# A nanobody against euryarchaeal glyceraldehyde-3-phosphate dehydrogenase

Target sequence (possibly a single domain of the enzyme): MLSVGVNGYGTIGKRVADAVVAQPDMELVGVAKTRPNYEAERAVKNGYPLYAAIEERAEKFDAAGIELAGLVEELVDEADVMVDATPSGIGAENKSLYDEYDTPALYQGGEDADLVDTSFNAVSYTHL

Starting nanobody: QVQLQESGGGLVQAGGSLRLSCAASGTDLSGQIPGWYRQAPGKERELVASILSPPITSYADSVKGRFTISRDNAKNTVYLQMNSLKPEDTAVYYCAVLPLPGKLRPSYYAYWGQGTQVTVSS

Structure prediction before any mutation:
């Protein structure tokens, strides 16, 4: 059983999360959002654990009545693999987050090919 | 011992098609994330495609719509279907596998094949 986290829950993130749930060999740990908007509400309504991508904004989710399962760092730490469905360019910033937790990631936002091994930066063990 | 063996490369005319295969032994691909990389002369190795599951794939922008990655876990094999080939696709193509699950596994060890040459003539 492969555990999957999804960073971003717009059109692409929703499609990815739904696809993960449909797979018999996978489980969705949760999805991450930066803002307590209607997309965040839809994630919770669909039964998906929701994580705040920006710690400073977590209290805004509480104020909007949107239940959080935690912060995005906890999602990344728990998942076997991340699917990054954030807008192009933001995925590159998220790479450093995933690398910190040694969590491999697949990027849906069409990342620059110069980000060699961004989905499989397993060789990062050489940074010890 | 994990071994990845690429096959299916060769010489093809521009606009043609090739299908690459990567057979794995010594490991079970079903718990892992395979990918295809390529390296053209004088260039750095670049990611071409990766697959988590059939609907969850990632492609380099330069190959989207032309290349399709797939996997057959029963055969312990990953494929790259390459259509509408261009001279710019000329490279050595490598299969690589990221072993999962768990962060404490040696997921830092990307297993690599020896590569298969793809040459696209104009």
């Amino acid at each position: 059983m492969l555990s999957v986290g999804v960073n971003g829950y717009g059109t692409i993130g929703k499609r990815v999360a739904d696809a993960v749930v449909a797979q018999p060999d996978m489980e969705l740990v949760g999805v991450a959002k930066t803002r307590p908007n209607y997309e965040a509400e839809r994630a919770v309504k669909n039964g998906y654990p929701l994580y705040a991508a920006i710690e400073e904004r977590a209290e805004k989710f509480d104020a909007a009545g949107i239940e959080l399962a935690g912060l995005v760092e906890e999602l990344v730490d728990e998942a076997d693999v991340m699917v990054d469905a954030t807008p192009s360019g933001i995925g590159a910033e998220n790479k450093s987050l995933y690398d910190e937790y040694d969590t491999p990631a697949l990027y849906q936002g069409g990342e620059d090919a110069d980000l060699v091994d961004t989905s499989f930066n397993a060789v990062s063990y050489t940074h010890l | 011992q994990v071994q990845l063996q690429e096959s299916g490369g060769g010489l093809v005319q521009a606009g043609g098609s090739l299908r690459l295969s990567c057979a794995a032994s010594g490991t079970d691909l079903s718990g892992q994330i395979p990918g295809w990389y390529r390296q053209a002369p004088g260039k750095e190795r670049e990611l071409v495609a990766s697959i988590l599951s059939p609907p969850i794939t990632s492609y380099a922008d330069s190959v989207k719509g032309r290349f399709t990655i797939s996997r057959d876990n029963a055969k312990n094999t990953v494929y790259l279907q390459m259509n509408s080939l261009k001279p710019e696709d000329t490279a050595v193509y490598y299969c690589a596998v990221l072993p999962l699950p768990g962060k404490l596994r040696p997921s830092y060890y990307a297993y690599w094949g020896q590569g298969t040459q793809v040459t696209v003539s104009s």

The site combined a helix (target A19, V20), hydrophobic strand residues (L2, M26, V81, L106) and neighboring loops. The nanobody covered it with I33 in CDR1, L52, P55 and I56 in CDR2, and L98 and L100 in CDR3, while T57, S58 and K103 supplied hydrogen bonds.

All structures and binding outcomes here were computed, not measured. Numbering is sequential along each chain rather than by an antibody scheme. Each variant was built on and compared with the reference, the best design up to that point.

## 1. Positions 55, 57 and 103

With P to Y at position 55, T to N at 57 and K to H at 103, predicted affinity fell sharply. P55 had rested on target A19, T57 had bonded through its backbone to target Q108, and K103 had reached the target backbone at V76, D77 and A79. No reliable pose emerged, and no single change could be blamed.

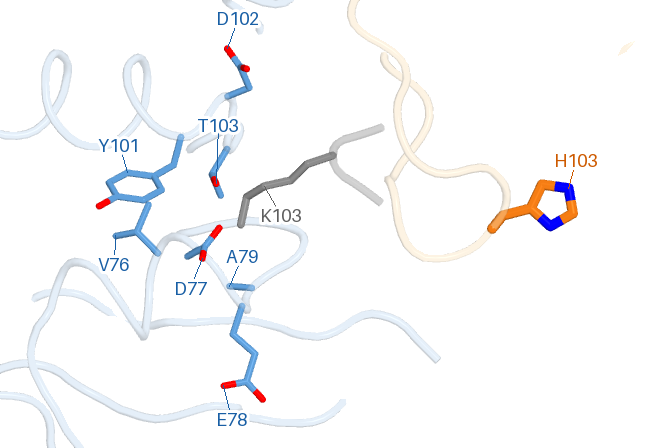
K to H at position 103 on the earlier pose, near target D77 and T103, with old side chains gray, new ones orange and target residues blue. Each close-up shows one of several predicted models, with close polar atoms joined by dashes; some don't hold up in repeat predictions, and the text doesn't count them.

## 2. Position 53

Changing S to F at position 53 increased predicted affinity. Serine had only grazed target Q23 and M26; phenylalanine packed against them and against A19 and V20, probably filling an underused hydrophobic space. The pose shifted, bringing binder I56 onto target V16. This became the reference.

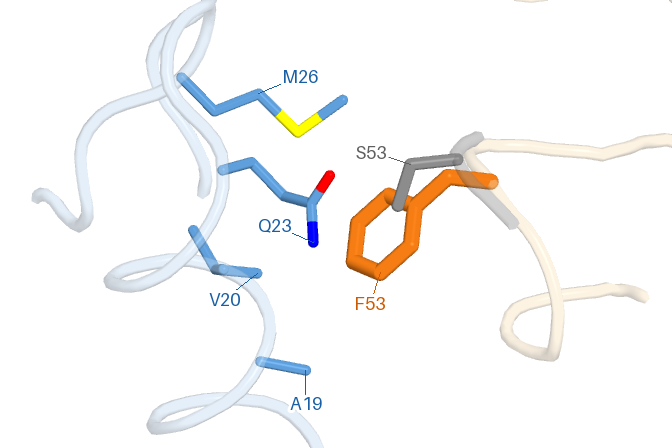
S to F at position 53, with target A19, V20, Q23 and M26.

## 3. Positions 50, 103 and 105

Together, S to W at position 50, K to N at 103 and R to Y at 105 were predicted to be damaging. The complex could not be modelled confidently. Tryptophan may have crowded target L106, or asparagine may have fallen short of lysine's hydrogen-bond partners.

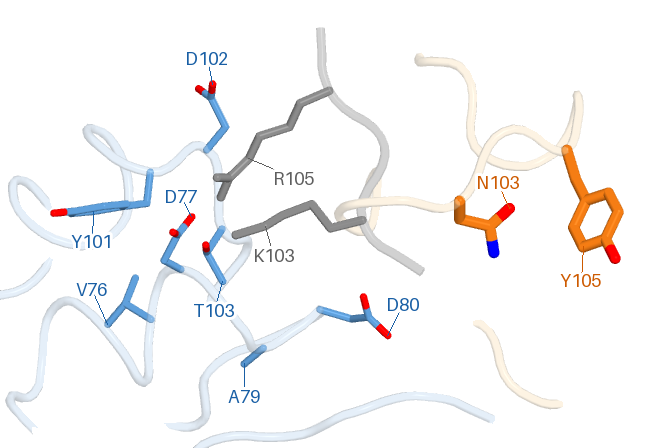
K to N at position 103 and R to Y at 105 on the earlier pose, near target D77, Y101 and T103.

## 4. Position 55

Predicted affinity was lower with P to A at position 55. Proline had only brushed target Q108, and alanine only brushed Y125. However, the pose moved and binder L52 left target L106, so proline may have helped by shaping CDR2.

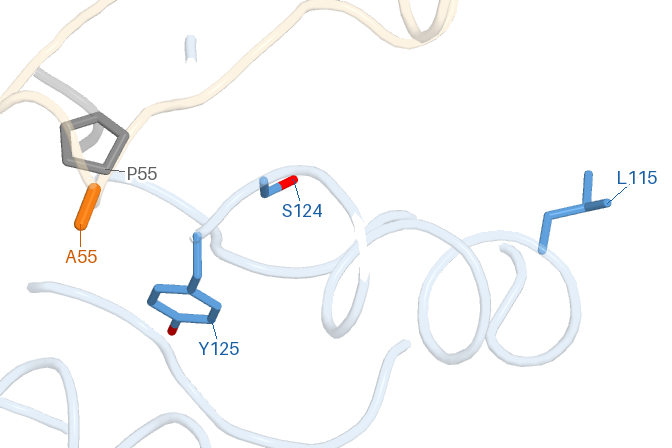
P to A at position 55, with target L115, S124 and Y125.

## 5. Position 51

The change of I to V at position 51 was predicted to be tolerated, with essentially no difference in affinity. Both residues made marginal contact with target L106, so the missing carbon probably cost little. The reference stayed.

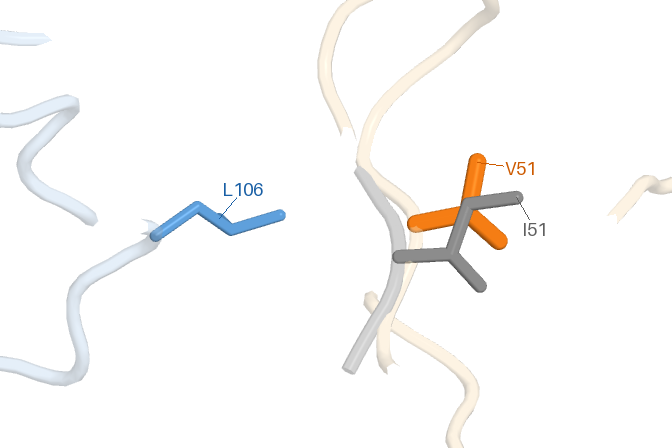
I to V at position 51, beside target L106.

## 6. Positions 30, 102 and 110

Predicted affinity rose with S to R at position 30, G to R at 102 and A to I at 110. In a shifted pose, R102 packed against target D102 and T103 and hydrogen-bonded to T103 and the Y101 backbone, where glycine had no side chain to offer. Binder K103 lost its own bond to T103.

I110 gained a backbone-to-backbone bond with target V123, while R30 made no lasting contact. Credit could not be divided, and all three changes entered the reference.

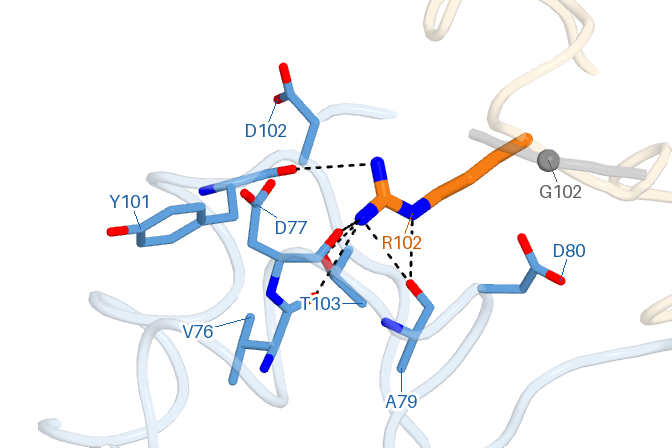
G to R at position 102, with the old binder laid onto the new pose, near target Y101, D102 and T103.

## 7. Position 31

Changing G to N at position 31 decreased predicted affinity. A faint contact with target L2 gave way to an equally faint one with D25, which did not explain the loss.

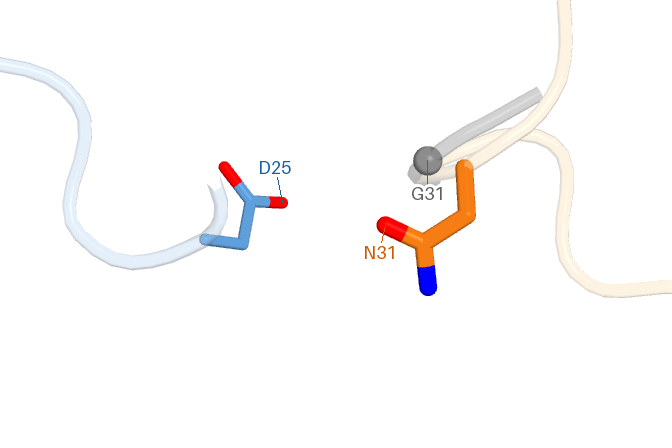
G to N at position 31, beside target D25.

## 8. Positions 51, 58 and 111

Combining I to Y at position 51, S to G at 58 and Y to S at 111 was predicted to be severely damaging. No dependable pose resulted. S58 had packed on target L106, whereas I51 and Y111 had scarcely met the target. Disruption of CDR2 was a plausible but untested cause.

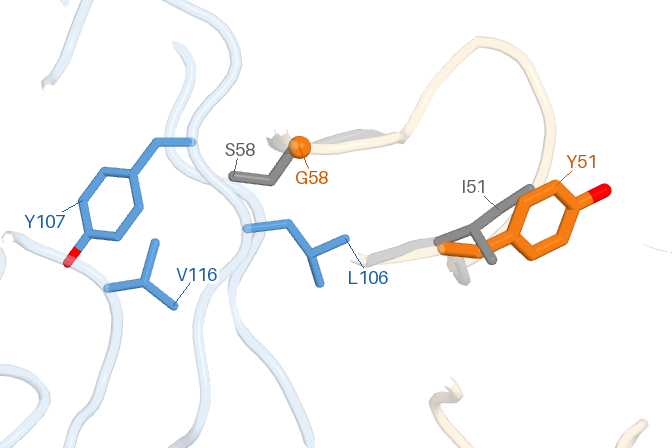
S to G at position 58 and I to Y at 51 on the earlier pose, near target L106, Y107 and V116.

## 9. Position 101

With P to L at position 101, predicted affinity fell. Proline had lightly touched target D80; in the shifted pose, leucine found no steady partner. Here, the loop may have given up rigidity without burying the new side chain.

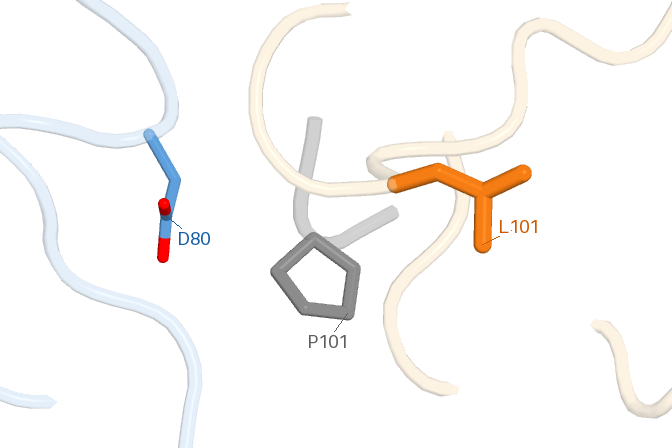
P to L at position 101, beside target D80.

## 10. Positions 52, 56 and 103

Predicted affinity was far lower with L to P at position 52, I to M at 56 and K to T at 103. The model gave no trustworthy pose. L52 had covered target M26, V81 and L106, and I56 had covered V16 and V83, while K103 had become peripheral. Disturbed hydrophobic packing therefore seemed the likelier cause.

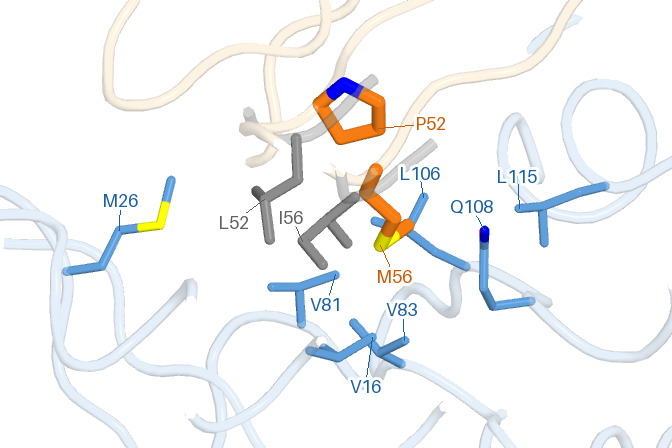
I to M at position 56 and L to P at 52, with target V16, M26, V81, V83 and L106.

## 11. Positions 31, 34 and 101

The combination of G to N at position 31, P to S at 34 and P to L at 101 was predicted to be advantageous. L101 now packed on target L2, binder L100 gained V81 and P104, and binder Y108 gained D102, although some packing by I33, L52 and S58 was lost. N31 stayed peripheral, and S34 had no steady contact.

The changes at 31 and 101 had each lowered predicted affinity alone. Removing P34 may have let the loops settle differently, or the changes may have depended on each other; S34 was never tested separately. All three joined the reference.

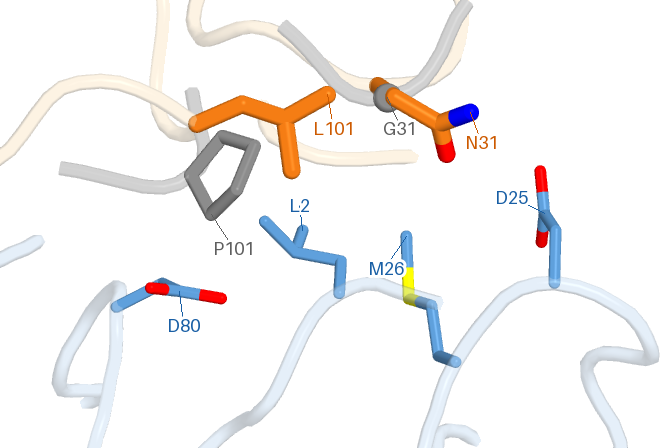
P to L at position 101 and G to N at 31, with target L2, D25, M26 and D80.

## 12. Position 53

Changing F to M at position 53 left predicted affinity about level. Methionine covered the same target residues, A19, V20, Q23 and M26, suggesting that hydrophobic bulk mattered more than aromaticity. The reference kept phenylalanine.

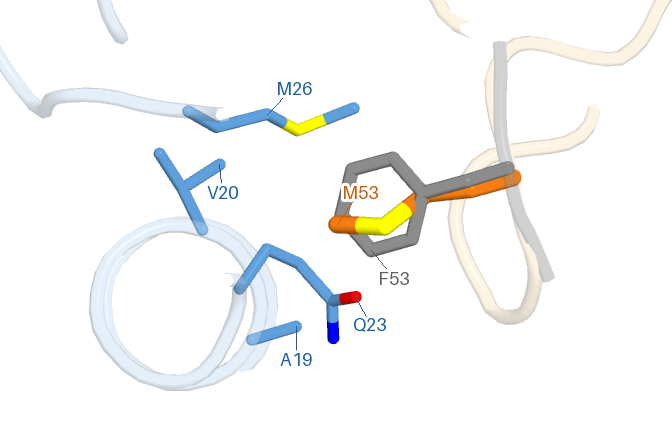
F to M at position 53, with target A19, V20, Q23 and M26.

## 13. Position 109

The change of Y to L at position 109 was predicted to be tolerated, without a clear gain. Tyrosine had packed on target V123; leucine lay against Y125 and L128, apparently trading one hydrophobic contact area for another. Tyrosine was retained.

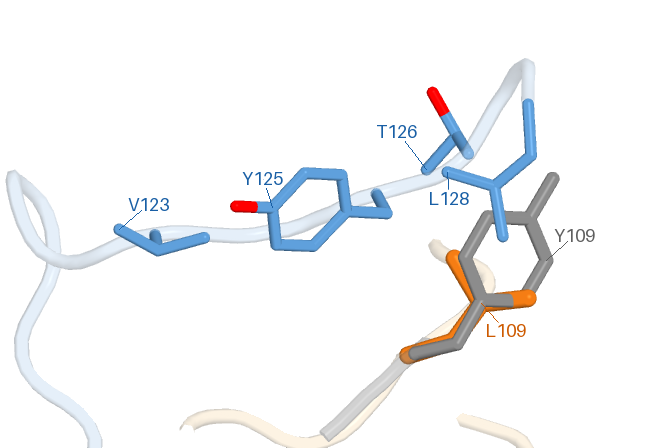
Y to L at position 109, with target V123, Y125, T126 and L128.

## 14. Positions 31, 33 and 56

Predicted affinity decreased steeply with N to K at position 31, I to Q at 33 and I to H at 56. No convincing pose remained. I33 had packed on target L106 and L115, and I56 on V16 and V83. Polar replacements probably suited these nonpolar surfaces poorly, though none was tested alone.

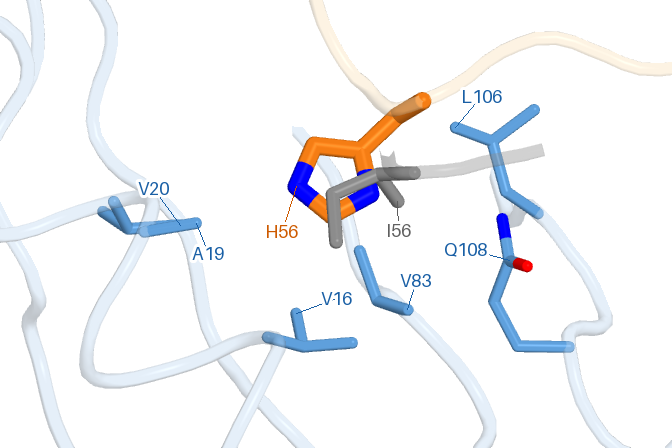
I to H at position 56, with target V16, V20, V83 and L106.

## 15. Position 57

On its own, T to P at position 57 was predicted to be highly damaging. The pose became uncertain. Proline lacks an amide hydrogen and restricts the backbone, so it probably disrupted the main-chain bond that T57 had made to target Q108.

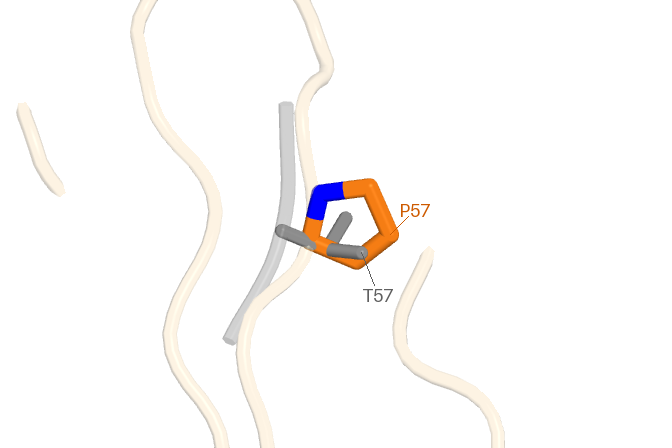
T to P at position 57 on the earlier pose, with no target residue close enough to draw.

## 16. Positions 31, 53 and 110

With N to G at position 31, F to S at 53 and I to S at 110, predicted affinity was lower. S53 only skimmed target Q23 and M26, and binder I56 lost V16, reversing gains seen in variant 2. That made position 53 the likeliest contributor, although the light contacts at 31 and 110 also thinned. The reference stood.

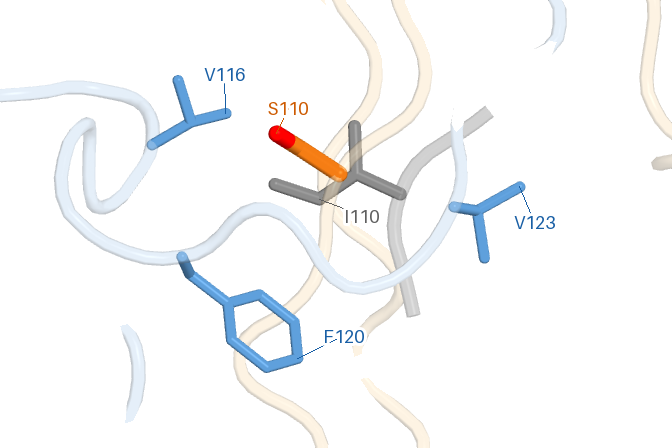
I to S at position 110, with target V116, F120 and V123.

## The final design and the target's preferences

Variant 11 was the best overall, carrying R30, N31, S34, F53, L101, R102 and I110. Its predicted affinity was far higher than the starting design's, with moderate confidence in the modelled interface.

Final sequence: QVQLQESGGGLVQAGGSLRLSCAASGTDLRNQISGWYRQAPGKERELVASILFPPITSYADSVKGRFTISRDNAKNTVYLQMNSLKPEDTAVYYCAVLPLLRKLRPSYYIYWGQGTQVTVSS

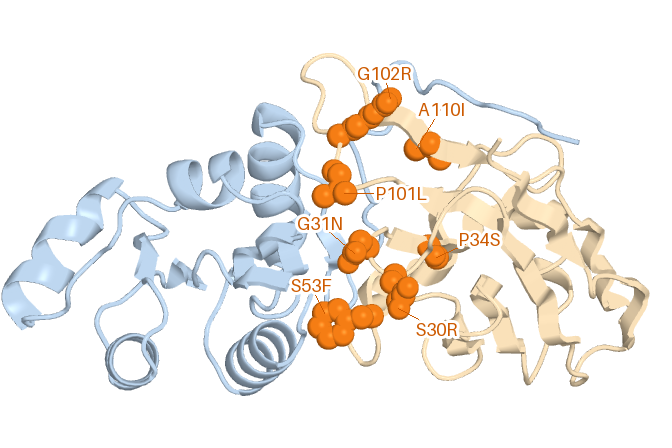
The whole final complex, with the target pale blue, the binder pale orange and side chains that differ from the start as orange spheres.

The predictions favored a hydrophobic center. The clearest preference was for a large nonpolar side chain, F or M, at binder position 53, against target A19, V20, Q23 and M26. Aliphatic residues surrounded it: I33 on target L106 and L115, L52 on V81 and L106, I56 on V16 and V83, and L98, L100 and L101 across the L2, V81 and P104 surface.

The modelled interface also used hydrogen bonds from the T57 backbone to target Q108 and from S58 to the target Y107 backbone. Binder Y37, Y108 and W112 added polar contacts at target D114, D102 and S124, respectively. Positions 51 and 109 accepted V and L.

The predictions argued against proline at 57, alanine at 55 and serine at 53. Less directly, they disfavored polar residues at 33 and 56 and proline at 52. N31 and L101 were favored only together with S34, so the three are best kept as a set.